# Substitutions in a nanobody directed at a Bacillaceae group-specific protein

The target was a group-specific protein from the bacterial family Bacillaceae. Its site was built mostly from helices, with adjoining loops, and mixed hydrophobic side chains with polar and charged ones.

Target sequence: MGRNKYEGSWIESNFIEIDWMLSKENLVELLKSVVNGTSQFTHQQICNWCDKHYTDETELDGEKLYDVLEDISTQWDLYLTNTYTLKELQHMDFSKVKLPIEWFERWVGELS

Starting nanobody sequence: QVQLQESGGGLVQPGSSLRLSCAASGFRFEIRFMHWVRQAPGKGPEWVSIITPDGDYTNYATSVKGRFSISRDNPSKTLYLQMNSLRPEDSAVYYCARETPGNYFKVDFNDSRYRGQGTQVTVSS

Co-folded model of the target and the binder:
Amino acid sequence: MGRNKYEGSWIESNFIEIDWMLSKENLVELLKSVVNGTSQFTHQQICNWCDKHYTDETELDGEKLYDVLEDISTQWDLYLTNTYTLKELQHMDFSKVKLPIEWFERWVGELS
Amino acid sequence: QVQLQESGGGLVQPGSSLRLSCAASGFRFEIRFMHWVRQAPGKGPEWVSIITPDGDYTNYATSVKGRFSISRDNPSKTLYLQMNSLRPEDSAVYYCARETPGNYFKVDFNDSRYRGQGTQVTVSS
């Protein structure tokens, strides 16, 4: 409250981050929980977790983990941009945004 | 880790122009909304401008619209702010800021992980 009002957004965040350590097992659990309808986290929270753990300098560790983290982070932003106008994005609650379930199924499959 | 480094500030006379630069590293610059925010002494932060990842859409605070121009060069991971017709009320520390994770195009100024240290612009006769 009292920050700046602007055409983009300027917020004081109450966002709660997922505090799980990065592992393939944890990513699979997050993704499967969405597929199964049991997730205790929003899609925003899951995509944020993926974004925080990915870096541009990550060399291949021989695993799909980082490729999937990158894709999830990228597809979240693209979904928002392709689905909503900038006016809508300025005022919407991202905690209510749901990505297609089949995307989560695909990502789980890429990690198996 | 995110690193943002502003430069190009200085002391100038009213009516002058300045061009600020922000060098980015530690994240995928080309897919992120970027912002300029400024803070004058004794005042809260003021959002200045936003640019989309591909640079196709820009917007500005009413107080700077028509005088300031935001741009980016994704290959060099650099954000710019061209400031023309500077006024004493534009005096502030100018910060380059990245959208906060999970908030798409939005910035949380309280999260210093996603903004630089700032560059001082002083407009005085």

Every structure and effect described here was predicted by computation, and none was measured. Residues are numbered sequentially along each chain, without an antibody numbering scheme, and CDR1, CDR2 and CDR3 are the nanobody's variable loops. Each variant was made from the running best, initially the starting design, and compared with it.

## 1. G102L

Gly102, in CDR3, was replaced by leucine. The starting design could not be placed reliably on the target, so the glycine had no assignable contacts. Predicted binding was essentially unchanged, and the substitution was dropped. Leu102 lay against target Phe15 and Asn48, and its backbone hydrogen-bonded to target Gln44. These contacts did not explain why no gain followed.

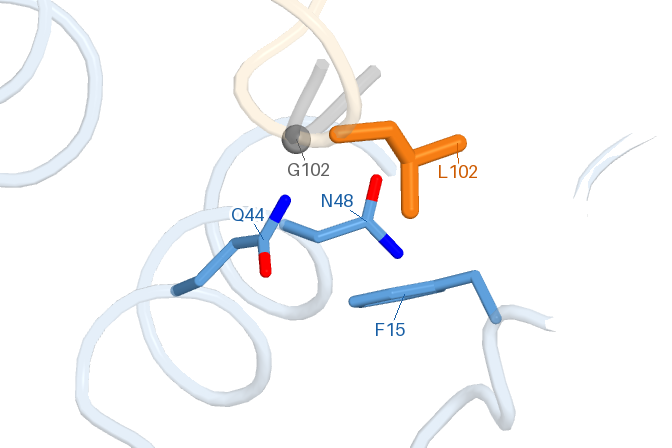
G102L is shown near target Phe15, Gln44 and Asn48, with the old side chain gray, the new one orange and target residues blue. Each close-up shows one of several predicted models, with close polar atoms joined by dashes; the text follows the consensus of the predictions, so the two can differ.

## 2. R28T and F109I

Threonine replaced Arg28 in CDR1, and isoleucine replaced Phe109 in CDR3; neither original residue had reliable contacts. The variant was predicted to bind more weakly and was discarded. Its placement was also uncertain, so the loss could not be traced to the missing charge or the missing ring.

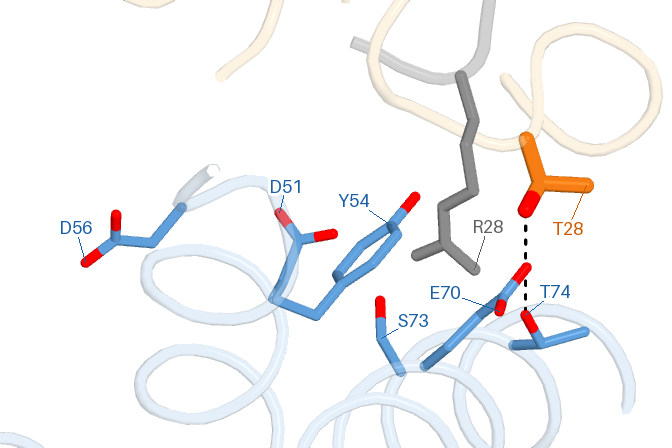
R28T is shown with nearby target residues, including Asp51, Tyr54 and Glu70.

## 3. N103S

Asn103 in CDR3, whose partners were unknown, became the smaller polar residue serine. Modelled affinity stayed about the same, and the starting design remained the running best. No dependable binding arrangement emerged to interpret.

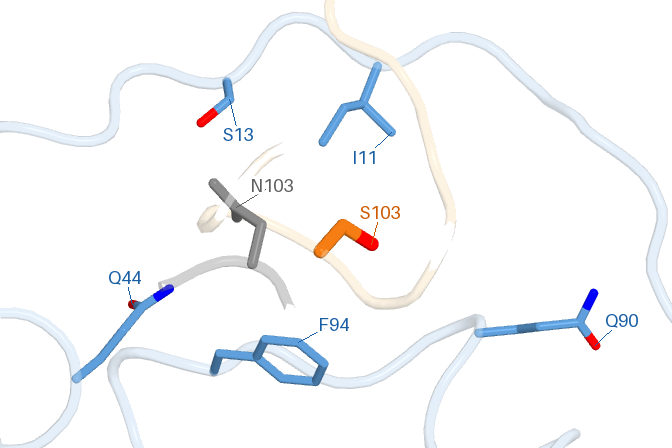
N103S is shown with target Ile11, Ser13, Gln44, Gln90 and Phe94.

## 4. I31L

Ile31 in CDR1, also without defined contacts, was exchanged for its isomer leucine. The substitution made no appreciable difference to predicted binding and was not kept. Moving the side chain's branch point left the nanobody's placement unresolved.

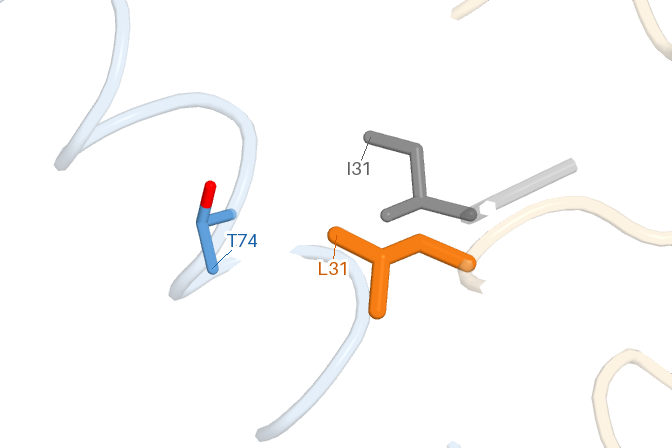
I31L is shown with target Thr74.

## 5. F27H and G102S

Phe27 in CDR1 became histidine, and Gly102 became serine. Neither had established partners in the starting design. This variant was predicted to bind more tightly and became the running best.

His27 rested against target Tyr54 and Glu70. Ser102 touched target Phe15 and formed a backbone hydrogen bond to target Gln44. Contacts from both loops may have helped settle the nanobody on the site, but neither substitution was tested alone, so the credit could not be divided.

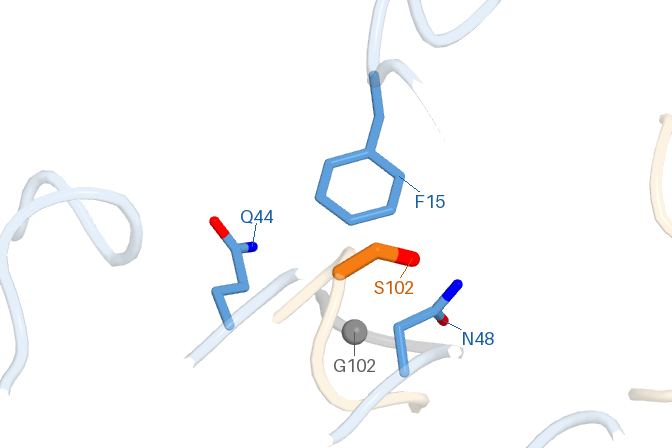
G102S is shown with target Phe15, Gln44 and Asn48.

## 6. F33E

Phe33 in CDR1, which packed against target Thr81 and Leu86, was changed to glutamate. Predicted binding became much weaker, and phenylalanine was retained. The variant no longer had a reliable placement. Putting a carboxylate beside target Leu86 probably sacrificed hydrophobic packing while adding the cost of removing water from a charge.

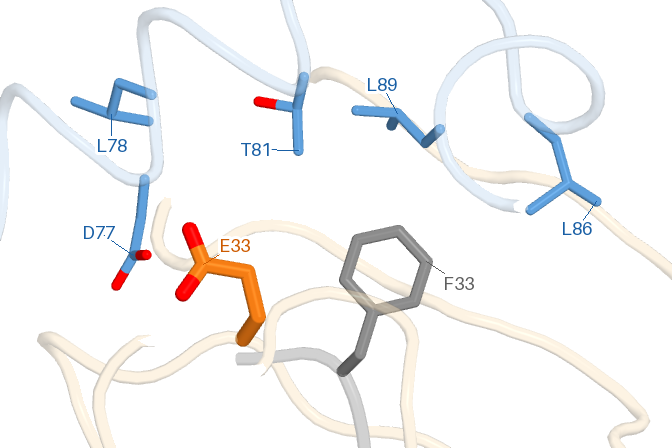
F33E is shown with target Asp77, Leu78, Thr81, Leu86 and Leu89.

## 7. N59L

Leucine replaced Asn59, a CDR2 residue that only grazed target Tyr6 and Glu7. The variant was predicted to bind more weakly and was set aside. Its position on the target became uncertain, which such marginal contacts did not explain. The asparagine may have supported the nanobody's own structure.

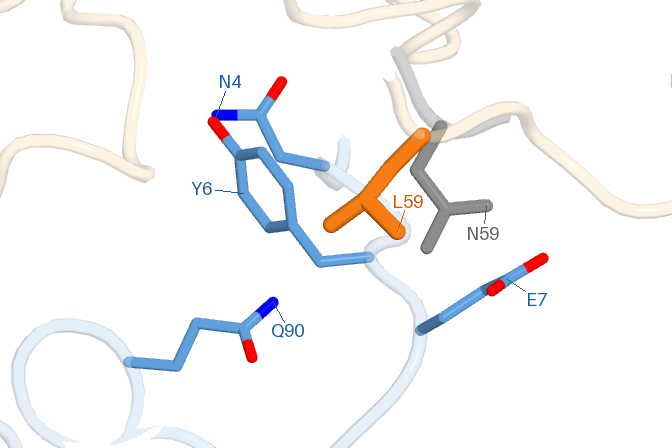
N59L is shown with target Asn4, Tyr6, Glu7 and Gln90.

## 8. S102I

Ser102, which touched target Phe15 and hydrogen-bonded through its backbone to target Gln44, became isoleucine. The resulting nanobody was predicted to bind far more tightly and took over as the running best.

Ile102 kept those interactions and also reached target Ile11 and Asn48. Its branched hydrocarbon side chain probably fitted the hydrophobic patch at target Ile11 and Phe15 better than a small hydroxyl did. Elsewhere, binder Tyr104 gained packing against target Asp77, and binder Asp108 against target Ile11. The gain came even though binder Phe33 lost contact with target Thr81 and binder Glu99 approached the like-charged target Asp77.

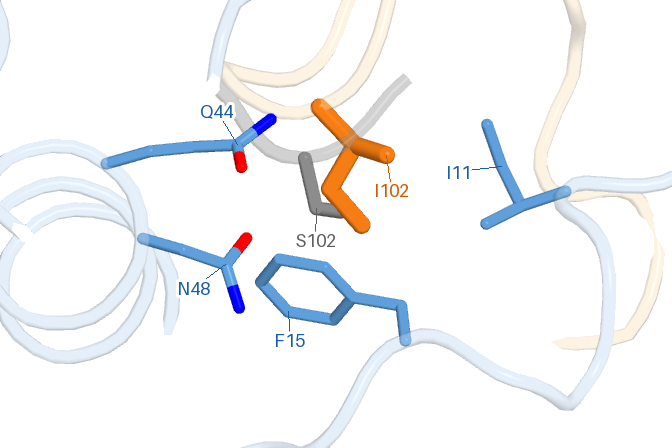
S102I is shown with target Ile11, Phe15, Gln44 and Asn48.

## 9. Y104F

Tyr104 in CDR3 was changed to phenylalanine, removing its hydroxyl. The tyrosine had hydrogen-bonded to target Asp77 and packed against target Asp77, Leu80, Leu89 and Phe94. Tighter binding was predicted, and this variant became the running best.

Phe104 gave up the hydrogen bond and the contact with target Leu89, kept the other packing and added target Trp76. In CDR1, Ile31 gained packing against target Leu78, and Arg32 against target Asp77. A plain ring may have suited this largely hydrophobic pocket better, since a buried hydroxyl does not always repay the cost of leaving water, even when it finds a partner.

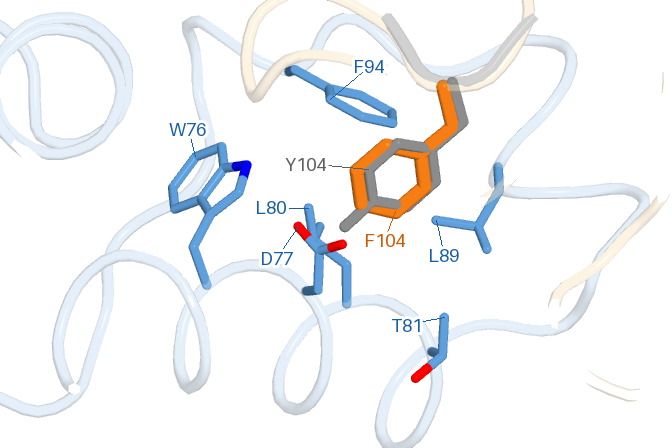
Y104F is shown with surrounding target residues, including Trp76, Asp77, Leu80 and Phe94.

## 10. P101H and I102T

In CDR3, Pro101 became histidine and Ile102 became threonine. The proline had nestled against target Cys47, Asn48, Asp51 and Trp76, with backbone hydrogen bonds to Gln44 and Trp76; the isoleucine had covered target Ile11, Phe15 and Asn48. Computed affinity fell sharply, and both substitutions were dropped.

His101 kept similar packing and reached target Ser73, but the backbone hydrogen bonds at both positions disappeared, and Thr102 touched only target Phe15. Gains elsewhere, including a salt bridge from binder Arg32 to target Asp51, did not compensate. Lost loop rigidity, lost hydrophobic surface or both may have been responsible.

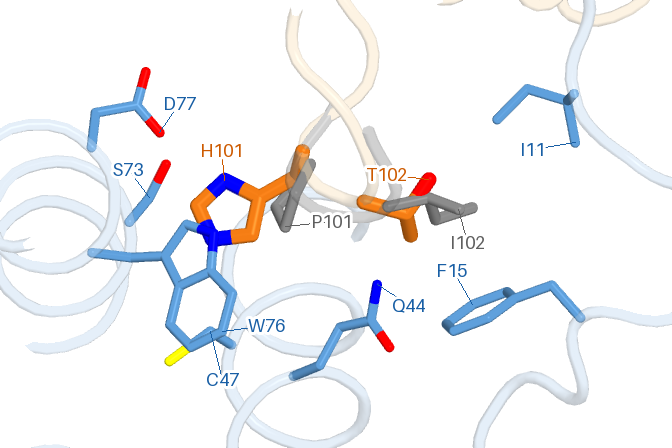
P101H and I102T are shown with target residues including Ile11, Phe15, Gln44, Cys47 and Trp76.

## 11. I102F

Phenylalanine replaced Ile102, which sat against target Ile11, Phe15 and Asn48. The variant was predicted to bind far more weakly, so isoleucine stayed.

Phe102 still touched target Phe15 and kept its backbone bond to target Gln44, but lost the other packing. Binder Pro101 lost its bond to target Gln44, while binder Trp47 and Phe104 parted from target Trp10 and Trp76, respectively. The bulky ring probably disturbed how the loop was seated, suggesting that shape mattered here as well as hydrophobicity.

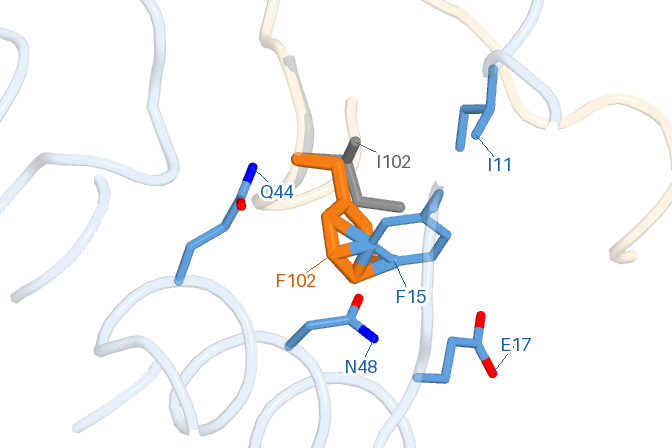
I102F is shown with target Ile11, Phe15, Glu17, Gln44 and Asn48.

## 12. E99K

Glu99 in CDR3, whose negative charge lay near that of target Asp77, was changed to lysine. Weaker binding was predicted, and the running best kept its glutamate. Lys99 formed a salt bridge with target Asp77, but binder Pro101 lost its backbone hydrogen bond to target Gln44. A shift in the loop may have cost more than the new charge pair supplied.

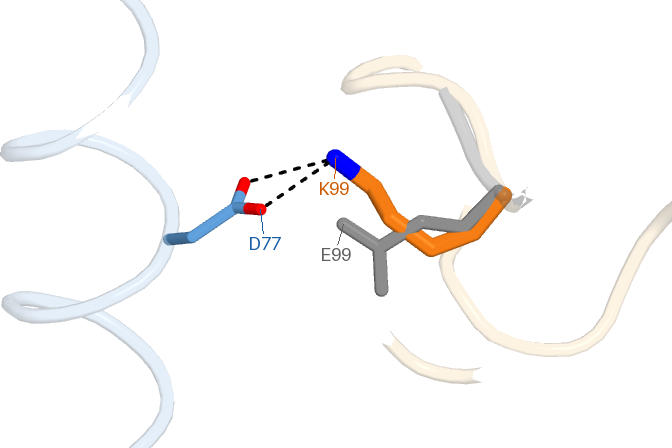
E99K is shown with target Asp77.

## 13. R28K and I102P

Lysine replaced Arg28, which only brushed target Glu70 and Thr74, and proline replaced Ile102, which contacted target Ile11, Phe15 and Asn48. Together they greatly weakened predicted binding, and neither was carried forward.

Lys28 made a salt bridge with target Asp51, hydrogen-bonded to target Ser73 and touched target Tyr54 and Thr74. Pro102 met only target Phe15 and Gln44, and the binder's backbone bonds to Gln44 from positions 101 and 102 were lost. Binder Arg32 also lost its bond to target Ser73 while gaining a bridge to target Asp51. Distortion of CDR3 was a plausible cause, although the rearrangement in CDR1 could have contributed.

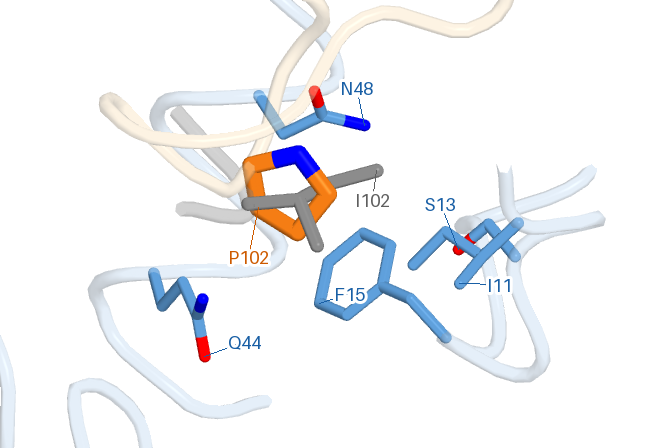
I102P is shown with target Ile11, Ser13, Phe15, Gln44 and Asn48.

## 14. T100W and P101Y

In CDR3, Thr100 became tryptophan and Pro101 became tyrosine. The threonine had scarcely reached target Ile11 and Asn48, whereas the proline had packed against target Cys47, Asn48, Asp51 and Trp76. This variant was predicted to bind much more weakly and was discarded.

Trp100 leaned on target Trp10, and Tyr101 kept most of the proline's packing while hydrogen-bonding to target Ser73. However, the backbone bonds at position 101 vanished, binder Ile102 lost target Ile11, and binder Trp47 lost target Trp10. The large neighbouring rings probably crowded the loop, though their effects could not be separated.

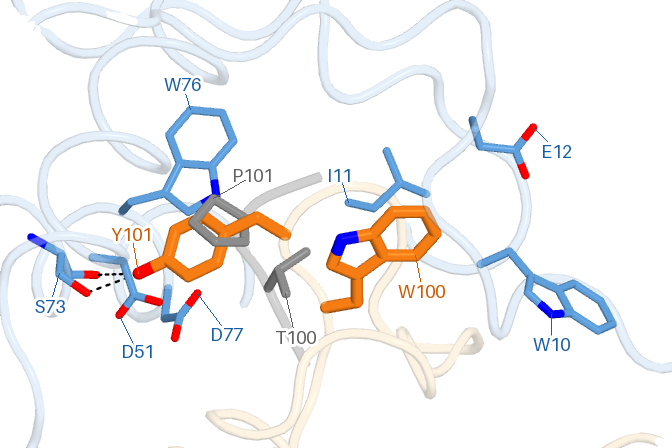
T100W and P101Y are shown with target residues including Trp10, Ile11, Asp51, Ser73 and Trp76.

## 15. R32L

Leucine replaced Arg32 in CDR1, which had hydrogen-bonded to target Ser73 and both packed against and formed a salt bridge with target Asp77. Predicted affinity hardly moved, and the running best was retained.

Leu32 made only glancing contact with target Asp77, and other interactions lapsed, including the bond from binder Pro101 to target Gln44. Binder Arg28, however, gained a salt bridge with target Asp51, and binder Arg98 a hydrogen bond to target Thr55. These may have offset the losses.

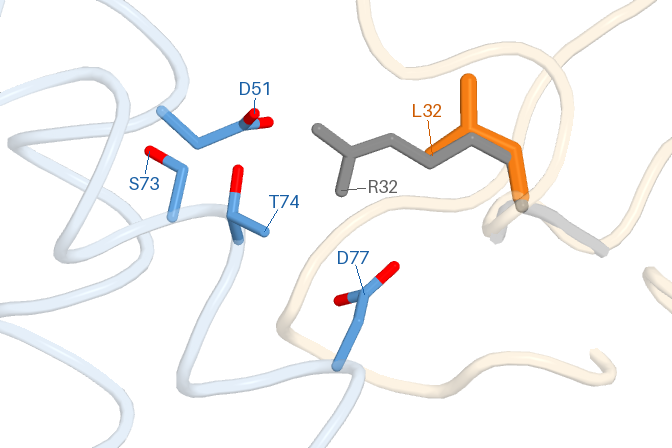
R32L is shown with target Asp51, Ser73, Thr74 and Asp77.

## 16. T52S

Thr52 in CDR2, which touched target Leu86, was trimmed to serine. The variant was predicted to bind about as tightly as the running best and was not adopted. Ser52 had no persistent target contact, and binder Phe104 lost its packing against target Trp76. The threonine's methyl group apparently contributed little.

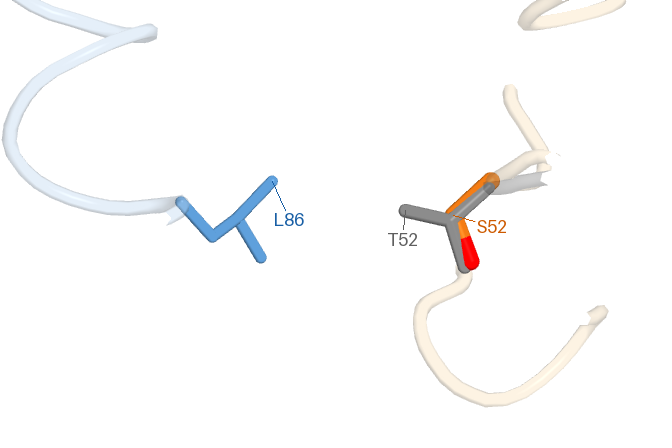
T52S is shown with target Leu86.

## The resulting design and its lessons

The best design overall was variant 9, which carried F27H, G102I (by way of serine) and Y104F. It had a confidently modelled interface and was predicted to bind far more tightly than the starting nanobody.

Final sequence: QVQLQESGGGLVQPGSSLRLSCAASGHRFEIRFMHWVRQAPGKGPEWVSIITPDGDYTNYATSVKGRFSISRDNPSKTLYLQMNSLRPEDSAVYYCARETPINFFKVDFNDSRYRGQGTQVTVSS

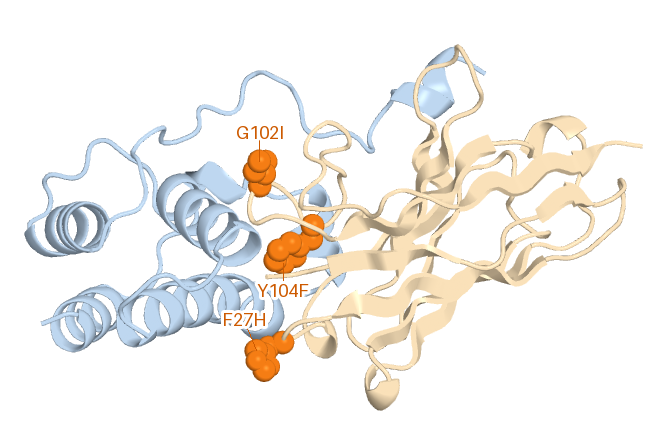
The final complex is shown with the target pale blue, the binder pale orange and the side chains that differ from the start as orange spheres.

The predictions favored an interface centred on CDR3. At binder position 102 they favored isoleucine, the only residue tried there that reached target Ile11; serine and phenylalanine were much poorer, and leucine brought no gain in the starting background. At 104 they preferred phenylalanine to tyrosine beside target Trp76, Leu80 and Phe94. Proline at 101, with its backbone hydrogen bonds, appeared worth keeping, although it was replaced only alongside other substitutions.

Outside CDR3, the predictions favored hydrophobic Phe33 against target Leu86, and asparagine over leucine at binder position 59. Positions 32 and 52 tolerated the substitutions tried, while the value of His27, which was not among the final contacts, remained uncertain. Binder Val37, Pro45, Trp47, Val107 and Phe109 formed a hydrophobic surface against target Trp10, though none was tested alone.

The changes to avoid, according to the predictions, were bulky rings across binder positions 100 to 102, a negative charge at 33 and charge reversal to lysine at 99. Overall, they favored closely fitted hydrophobic side chains on an undisturbed CDR3 over added bulk or extra salt bridges.